Mutating a minibinder against phosphate propanoyltransferase

The chemical problem at this site on phosphate propanoyltransferase, from Clostridia incertae sedis, was to cover exposed hydrophobic side chains on strands and loops while accommodating the acids and bases scattered around them. Greasy surfaces gain from burial, whereas a charge stripped of water needs a partner. Structures and outcomes alike came from computational prediction, and none was confirmed by experiment.

Target sequence: MKVLVETSARHVHLSHEALESLFGKNYELNLKRKLSQPNQFLSEEKVDLFVGSLFIKNVSVLGPLRNECQAEISLTDARKLKANIKIRESGRLEDTTGFVLKGPNGEFSQNYGLIAAKRHIHMSPEDLKEFQIKNSDNICRLKIKNCERSLIFGDVVVRISEKFKLAAHIDTDEANAAGLDGPVCFGEILNY

Starting binder, a helical protein of 64 residues: QQEEQEQEAADAGLPDDVRYFRYAQRLAKKKRQGTITPHEAEELDVLKYYFRQNGMQEYLAALQ

Structure prediction before any mutation:
Amino acid sequence: MKVLVETSARHVHLSHEALESLFGKNYELNLKRKLSQPNQFLSEEKVDLFVGSLFIKNVSVLGPLRNECQAEISLTDARKLKANIKIRESGRLEDTTGFVLKGPNGEFSQNYGLIAAKRHIHMSPEDLKEFQIKNSDNICRLKIKNCERSLIFGDVVVRISEKFKLAAHIDTDEANAAGLDGPVCFGEILNY
Amino acid sequence: QQEEQEQEAADAGLPDDVRYFRYAQRLAKKKRQGTITPHEAEELDVLKYYFRQNGMQEYLAALQ
């Protein structure tokens, strides 16, 4: 069965406290583009991401706000920052690398929350039934069929919520490995 | 290829679902013209599944 594959570039999610420190009191994120997942959006705002003295400029800010900040970068980005980071599902921030954000109005420090995102597939309960996922751990494989760089990703986490729209999410390193260069890409979900 | 990349750039500020719909419209046009490739036909089928499963019946109707 085929699935839409979306590439997630580096980005941050902000807490309310971080938003105000970076952009000012009572600041609201400005919508640039609605994303495929419900209520998720790319904002106009950008921040610089620091680990020690090393940094990446102009990292995108996604909305809506969260209870804590989360910064997501590729392992290639982590190497540029000389940062040791863990591969984690969104929201699994315990024992992760700290970082500093800098914005036009100030900065915000958090001593955890810098991760490489675990590749995953968003499914509704109806999608899960349709694809007949048999693994009790909700782990599958994702086959990317490309004429020149076909591959199969293992260790793909299936995330289930009634609010999710079906899509596979990979990062820019993973997209490059698969030779994906278009804005709309596709894969096949394989059971283990 | 060049024209597809220029159209995609023009669409860059649109909501993701609208960008997917516009791409599906271009594929549906290729299908009606008989120029769609096997890979493009699979992509159109995946997009139609995506629209159906997410309740986007207006988009599905427009792809006929």

The binder's second and third helices made most of the contacts, lying across the target's L4, V184 and F186. Nearby were the target's basic K2, R33 and K165 and its acidic E6, D127 and E130. Every mutation was in the binder, and each mutant was built on and compared with the reference, the best design up to that point.

Mutant 1. Y20V+N54F altered the starting design in two places. Y20, in helix 2, had rested on the target's L4 and V184 and hydrogen bonded to its E6, while N54, in helix 3, lay against the target's K165. With both mutations applied, predicted binding weakened sharply. No reliable bound arrangement emerged, and the reference stood. Valine has neither the reach nor the hydroxyl of tyrosine, a plausible cause, although the bulky F54 could also have interfered.

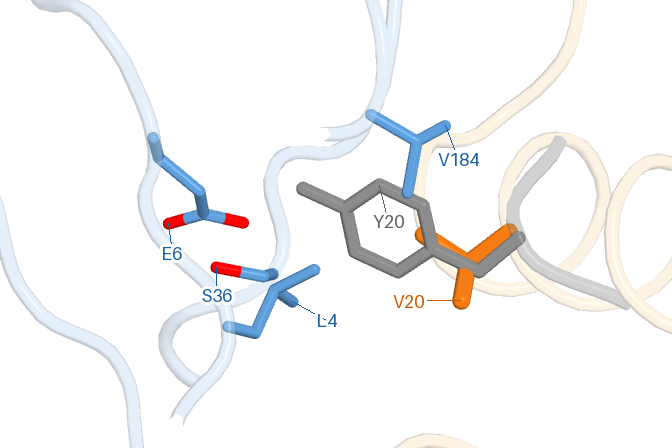
Y20V overlaid on the reference pose near target L4, E6, S36 and V184, with the old side chain gray, the new one orange and target residues blue. Only one of the repeated predictions is pictured each time, with dashes for its possible hydrogen bonds; only those that persist from model to model count as bonds in the text.

Mutant 2. F21H+L27A+Q53R changed two helix 2 residues that had no consistent target contact, along with Q53 in helix 3, which only grazed the target's D127. What the trio did was boost predicted binding, and it became the reference. R53 formed salt bridges with the target's D127 and E130, while H21 and A27 stayed out of contact and the packing around target V184 and F186 shifted. A long cation reaching an acidic patch was the likeliest explanation, though it was not isolated.

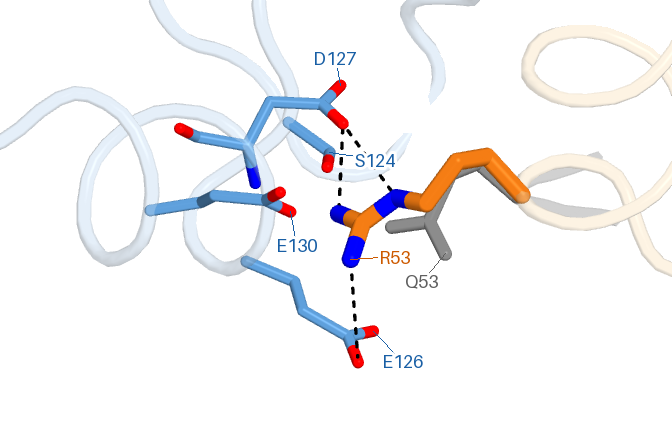
Q53R beside target S124, E126, D127 and E130.

Mutant 3. E43V+Y50Q replaced two helix 3 residues: E43, which lay on the target's V184 and F186, and Y50, which covered its L4 and K165. For predicted binding the pair was harmful, and it was dropped. V43 kept the same partners, and Q50 touched the target's L4 and L166, but the salt bridge from binder D17 to target K165 disappeared. Glutamine probably made a poorer cover for L4 than an aromatic ring, though V43 may have shared the blame.

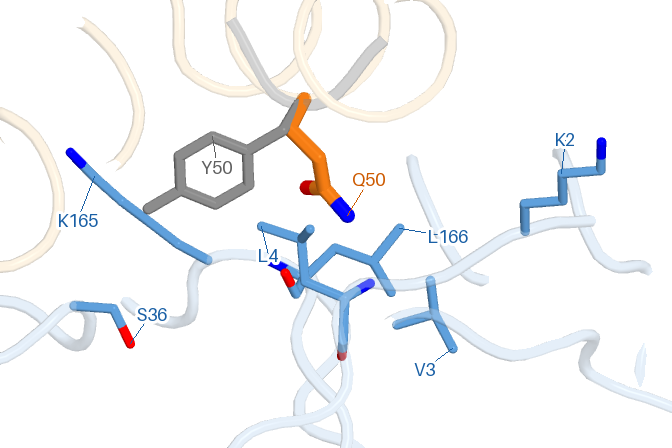
Y50Q among target K2, V3, L4, S36, K165 and L166.

Mutant 4. L14D+E42W involved a loop leucine that brushed the target's R33 and a helix 3 glutamate that paired with the target's K2 and leaned on its F186. With these in the binder, computed binding went down, so the reference was kept. D14 gained no salt bridge to R33. W42 lay against the target's K145, F186 and G187, but the K2 ion pair was gone, suggesting that added nonpolar surface was no substitute for the matched charge.

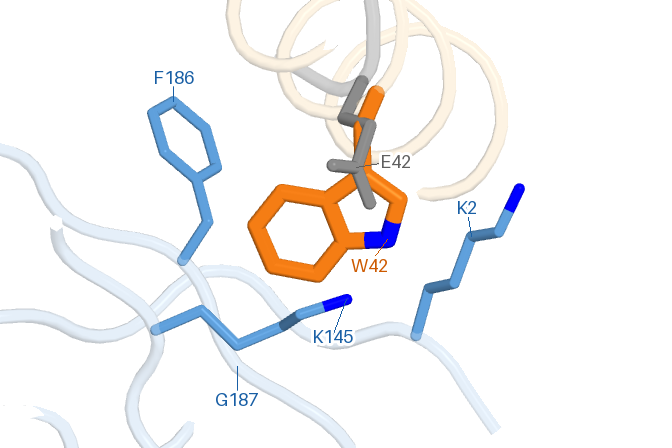
E42W with target K2, K145, F186 and G187.

Mutant 5. V46A+Y49F+Y50R reworked the middle of helix 3. V46 had sat on the target's K2, L4 and F186, Y49 had hydrogen bonded to its E130 and touched L166, and Y50 had covered L4 and K165. In silico this looked like a major downgrade, and it was discarded. The binder could not be placed with confidence. Shrinking V46 while putting a cation beside the target's L4 and K165 presumably spoiled the hydrophobic center, but the three effects could not be separated.

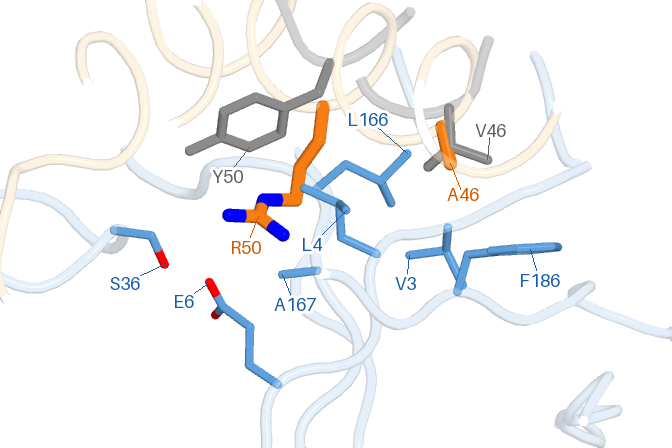
V46A and Y50R overlaid on the reference pose, with target V3, L4, E6, S36, L166, A167 and F186.

Mutant 6. E42I+E43K exchanged neighboring glutamates, the first paired with the target's K2 and both touching its F186. When the two were applied, the modelled interaction became far weaker, and neither was retained. There was no dependable pose to inspect. Removing two acids and adding a lysine made this stretch much more positive, which probably suited the region around target K2 poorly.

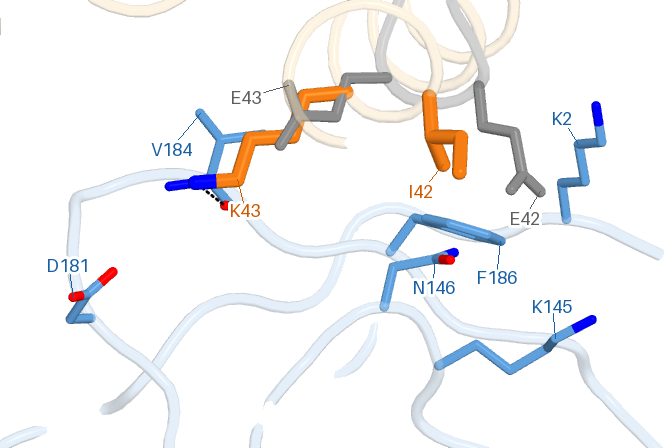
E42I and E43K near target K2, K145, N146, D181, V184 and F186.

Mutant 7. A27L+R53Q restored two starting residues while keeping H21. A27 had no regular target partner, whereas R53 bridged the target's D127 and E130. The effect was to reduce predicted binding, leaving the reference in place. Q53 managed a hydrogen bond to D127 but could form no salt bridge, and L27 remained away from the target. So F21H alone did not account for the earlier gain. The charge at position 53 seemed the best candidate, although an indirect effect of position 27 remained possible.

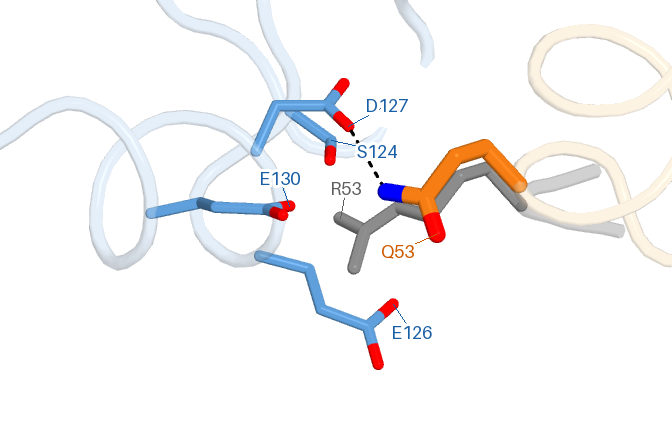
R53Q beside target S124, E126, D127 and E130.

Mutant 8. Y20I+E42R replaced the tyrosine that touched the target's L4 and bonded to its E6, and the glutamate paired with its K2. The combination was very harmful to predicted binding and was set aside. No convincing complex was obtained. Isoleucine cannot hydrogen bond to E6 through its side chain, and arginine would face K2 with a like charge, so either could have been responsible.

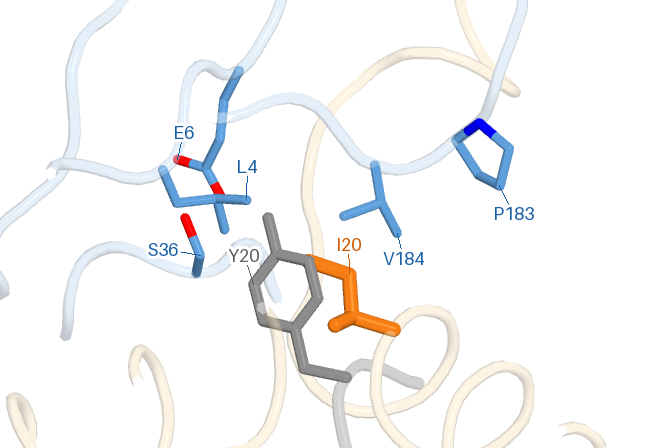
Y20I with target L4, E6, S36, P183 and V184.

Mutant 9. G13E+E42M changed a loop glycine that skimmed the target's K32 and R33, together with the acidic partner of target K2. Expected binding fell steeply, and the reference stayed. Yet E13 made a salt bridge with K32, and M42 settled against the target's N146 and F186, with binder H39 also reaching N146. The new contacts evidently did not compensate, perhaps for the lost K2 pairing, perhaps for the backbone freedom that glycine had given the loop.

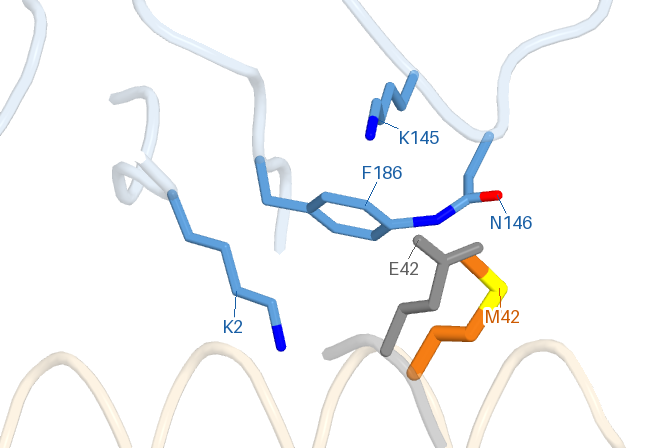
E42M with target K2, K145, N146 and F186.

Mutant 10. D16T+H39Y altered residues near the starts of helices 2 and 3. D16, although close to the target's acidic E6, had formed a salt bridge with its R33, hydrogen bonded to the backbone of K34 and S36, and nestled against L35. H39 had touched the target's F186. The calculation made this a downgrade, and it was not kept. Y39 still touched F186 and T16 still held the K34 backbone, but the R33 salt bridge and the S36 hydrogen bond were lost. The carboxylate was probably worth more than any relief from repulsion by E6.

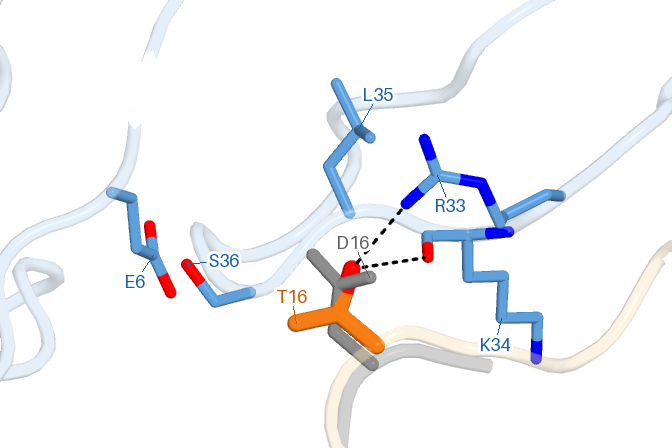
D16T against target E6, R33, K34, L35 and S36.

Mutant 11. E8Y+E43Q replaced two glutamates that lay on nonpolar surface, E8 of helix 1 on the target's P183 and E43 on its V184 and F186. With both applied, predicted binding strengthened, and this became the reference. Y8 packed against P183, and Q43 kept its predecessor's contacts while adding a hydrogen bond to the V184 backbone, although binder R53 lost its salt bridge to target E130. Aromatic rings suit proline, and an amide is cheaper to bury than a carboxylate, so either mutation may have helped.

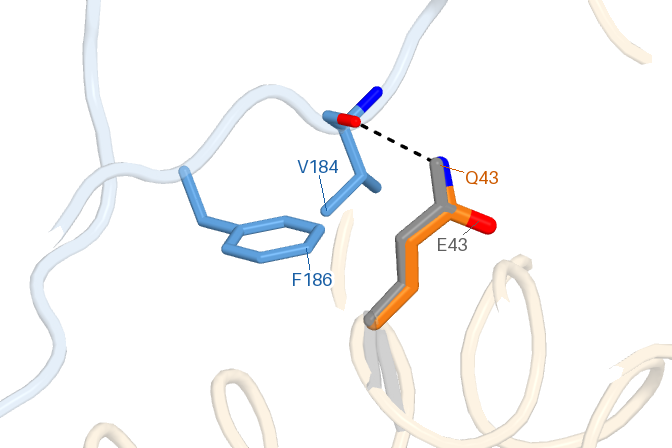
E43Q beside target V184 and F186.

Mutant 12. D17L+Q43W removed the helix 2 aspartate paired with the target's K165 and the glutamine bonded to its V184 backbone. What this did was cut predicted binding drastically, and the reference was unchanged. The model found no trustworthy docking position. Leucine could not balance the lysine's charge, and tryptophan may have been too large for the space beside target V184 and F186.

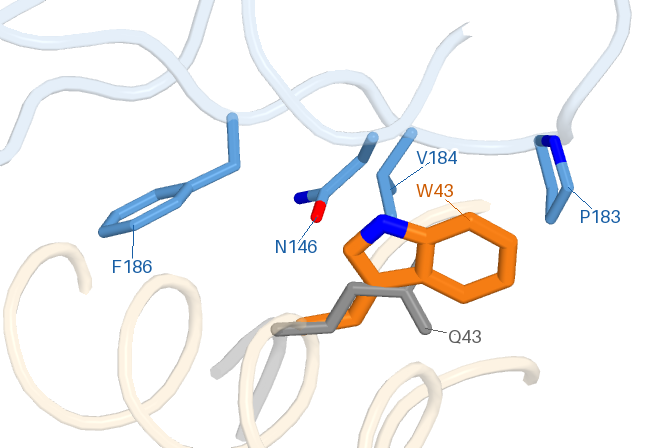
Q43W near target N146, P183, V184 and F186.

Mutant 13. D16E+L47Q lengthened the acid that engaged the target's R33 to S36 segment and put an amide in place of a helix 3 leucine resting on target L4 and V184. For computed binding the pair was severely damaging, and it was rejected. The bound geometry was left uncertain. An extra methylene could have displaced the carboxylate from its close-fitting partners, and glutamine would have brought polarity into the hydrophobic center.

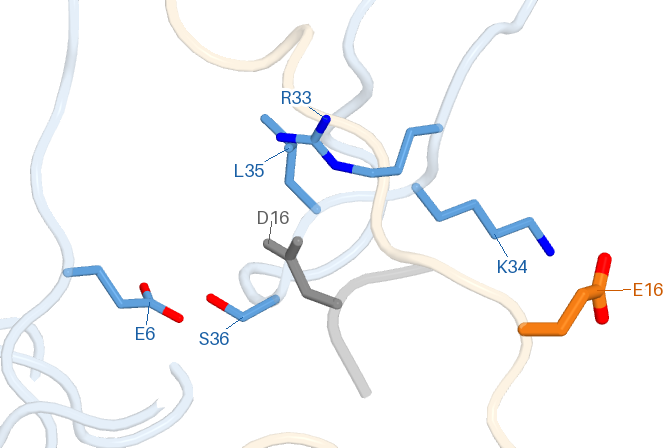
D16E overlaid on the reference pose, with target E6, R33, K34, L35 and S36.

Mutant 14. Q5E+Y49D changed a helix 1 glutamine with no lasting target contact and the tyrosine that bonded to the target's E130 and touched its L166. Predicted binding went up, and the mutant became the reference. Neither new residue held a steady contact with the target. Instead, binder R53 left target E126, regained E130 and packed on L166, while binder Y20 returned to target V184. The smaller D49 may have cleared room for R53, or steadied it from one helical turn away, though a contribution from E5 was not excluded.

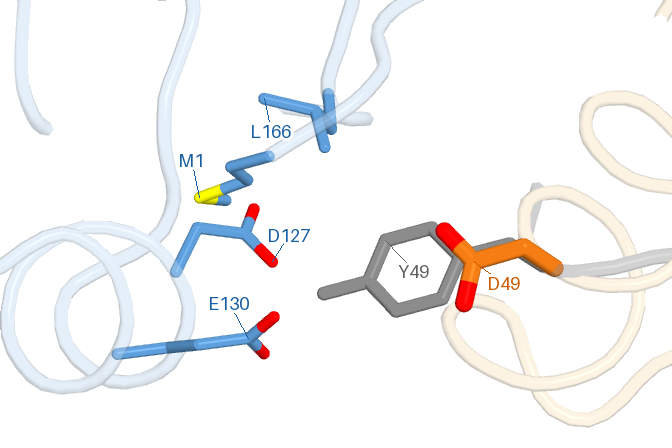
Y49D with target M1, D127, E130 and L166.

Mutant 15. R53D+M56I reversed the charge of the residue that bridged the target's D127 and E130, and swapped a loop methionine with no stable target contact. In the prediction this was a large downgrade, so the reference held. No binding mode could be assigned with confidence. An aspartate facing two target carboxylates would be expected to repel them, making it the more obvious suspect.

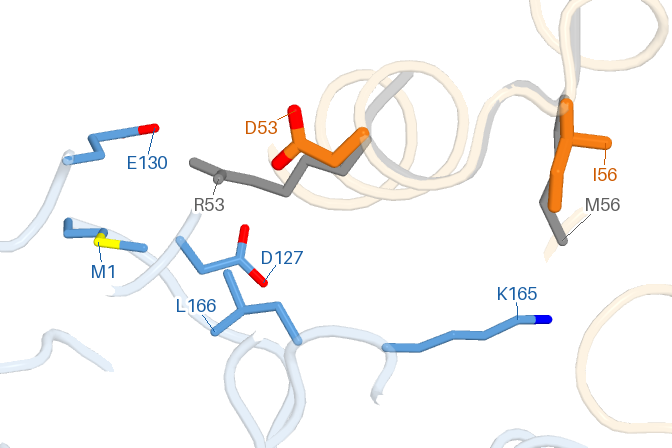
R53D and M56I overlaid on the reference pose, with target M1, D127, E130, K165 and L166.

Mutant 16. H39R+R53K+A62G replaced the histidine on the target's F186, the arginine on its D127, E130 and L166, and a helix 4 alanine clear of the target. With all three applied, modelled binding weakened greatly, and none was carried forward. K53 preserved the arginine's salt bridges and packing, R39 scarcely reached F186, and G62 had no target partner. The contacts did not explain so large a drop. Glycine may have loosened the helix, or lysine may have gripped the acids less well.

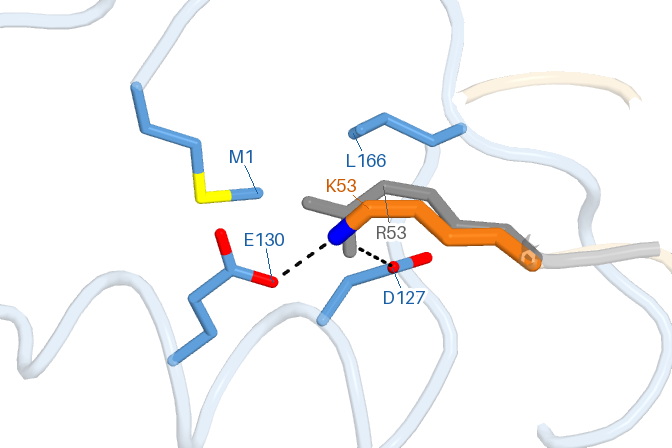
R53K with target M1, D127, E130 and L166.

Mutant 17. P38E+A61R put charges at positions in helices 3 and 4 where neither old residue had a persistent target contact. The pair left predicted binding about where it was, and the reference was retained. Both new side chains also stayed off the target, which probably explained the indifference, although a hydrogen bond from binder R19 to the target's P183 backbone was lost.

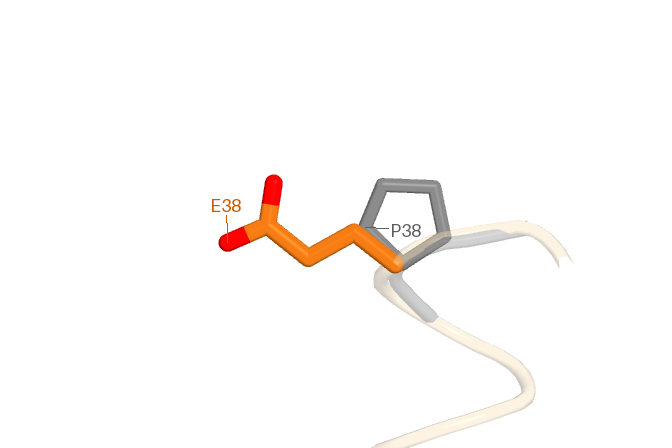
P38E, with no target residue close enough to be drawn.

The best design overall was mutant 14, carrying Q5E+E8Y+F21H+L27A+E43Q+Y49D+Q53R. It had a confidently modelled interface and was predicted to bind far better than the starting design.

Final sequence: QQEEEEQYAADAGLPDDVRYHRYAQRAAKKKRQGTITPHEAEQLDVLKDYFRRNGMQEYLAALQ

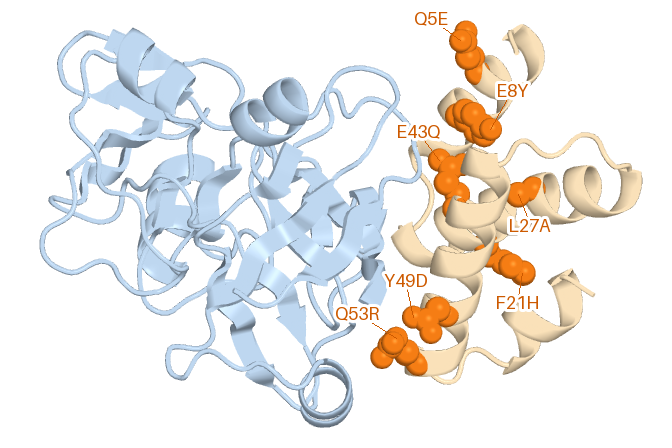
The final complex, with the target pale blue, the binder pale orange and the side chains that differ from the start as orange spheres.

Because mutations always came in groups, the preferences at single positions were inferences. At the center, the predictions favored covering the target's L4, V184 and F186 with the binder's aliphatic V46 and L47 and aromatic Y20 and Y50, with Y20 also bonding to target E6. At the edge of that patch they favored a neutral amide at binder position 43 for the V184 backbone, and were compatible with Y8 on target P183 and H39 on F186.

Around the center they favored matched charges: a short acid at binder position 16 for the target's R33 and adjoining backbone, aspartate at 17 for K165, glutamate at 42 for K2, and arginine at 53 for D127 and E130. Position 49 did not need to touch the target, and a small acid served there. The things to avoid, by these predictions, were shrinking or polarizing the central hydrophobic residues, trading the salt bridges for nonpolar bulk, and setting like charges against the target's K2 or its D127 and E130 pair.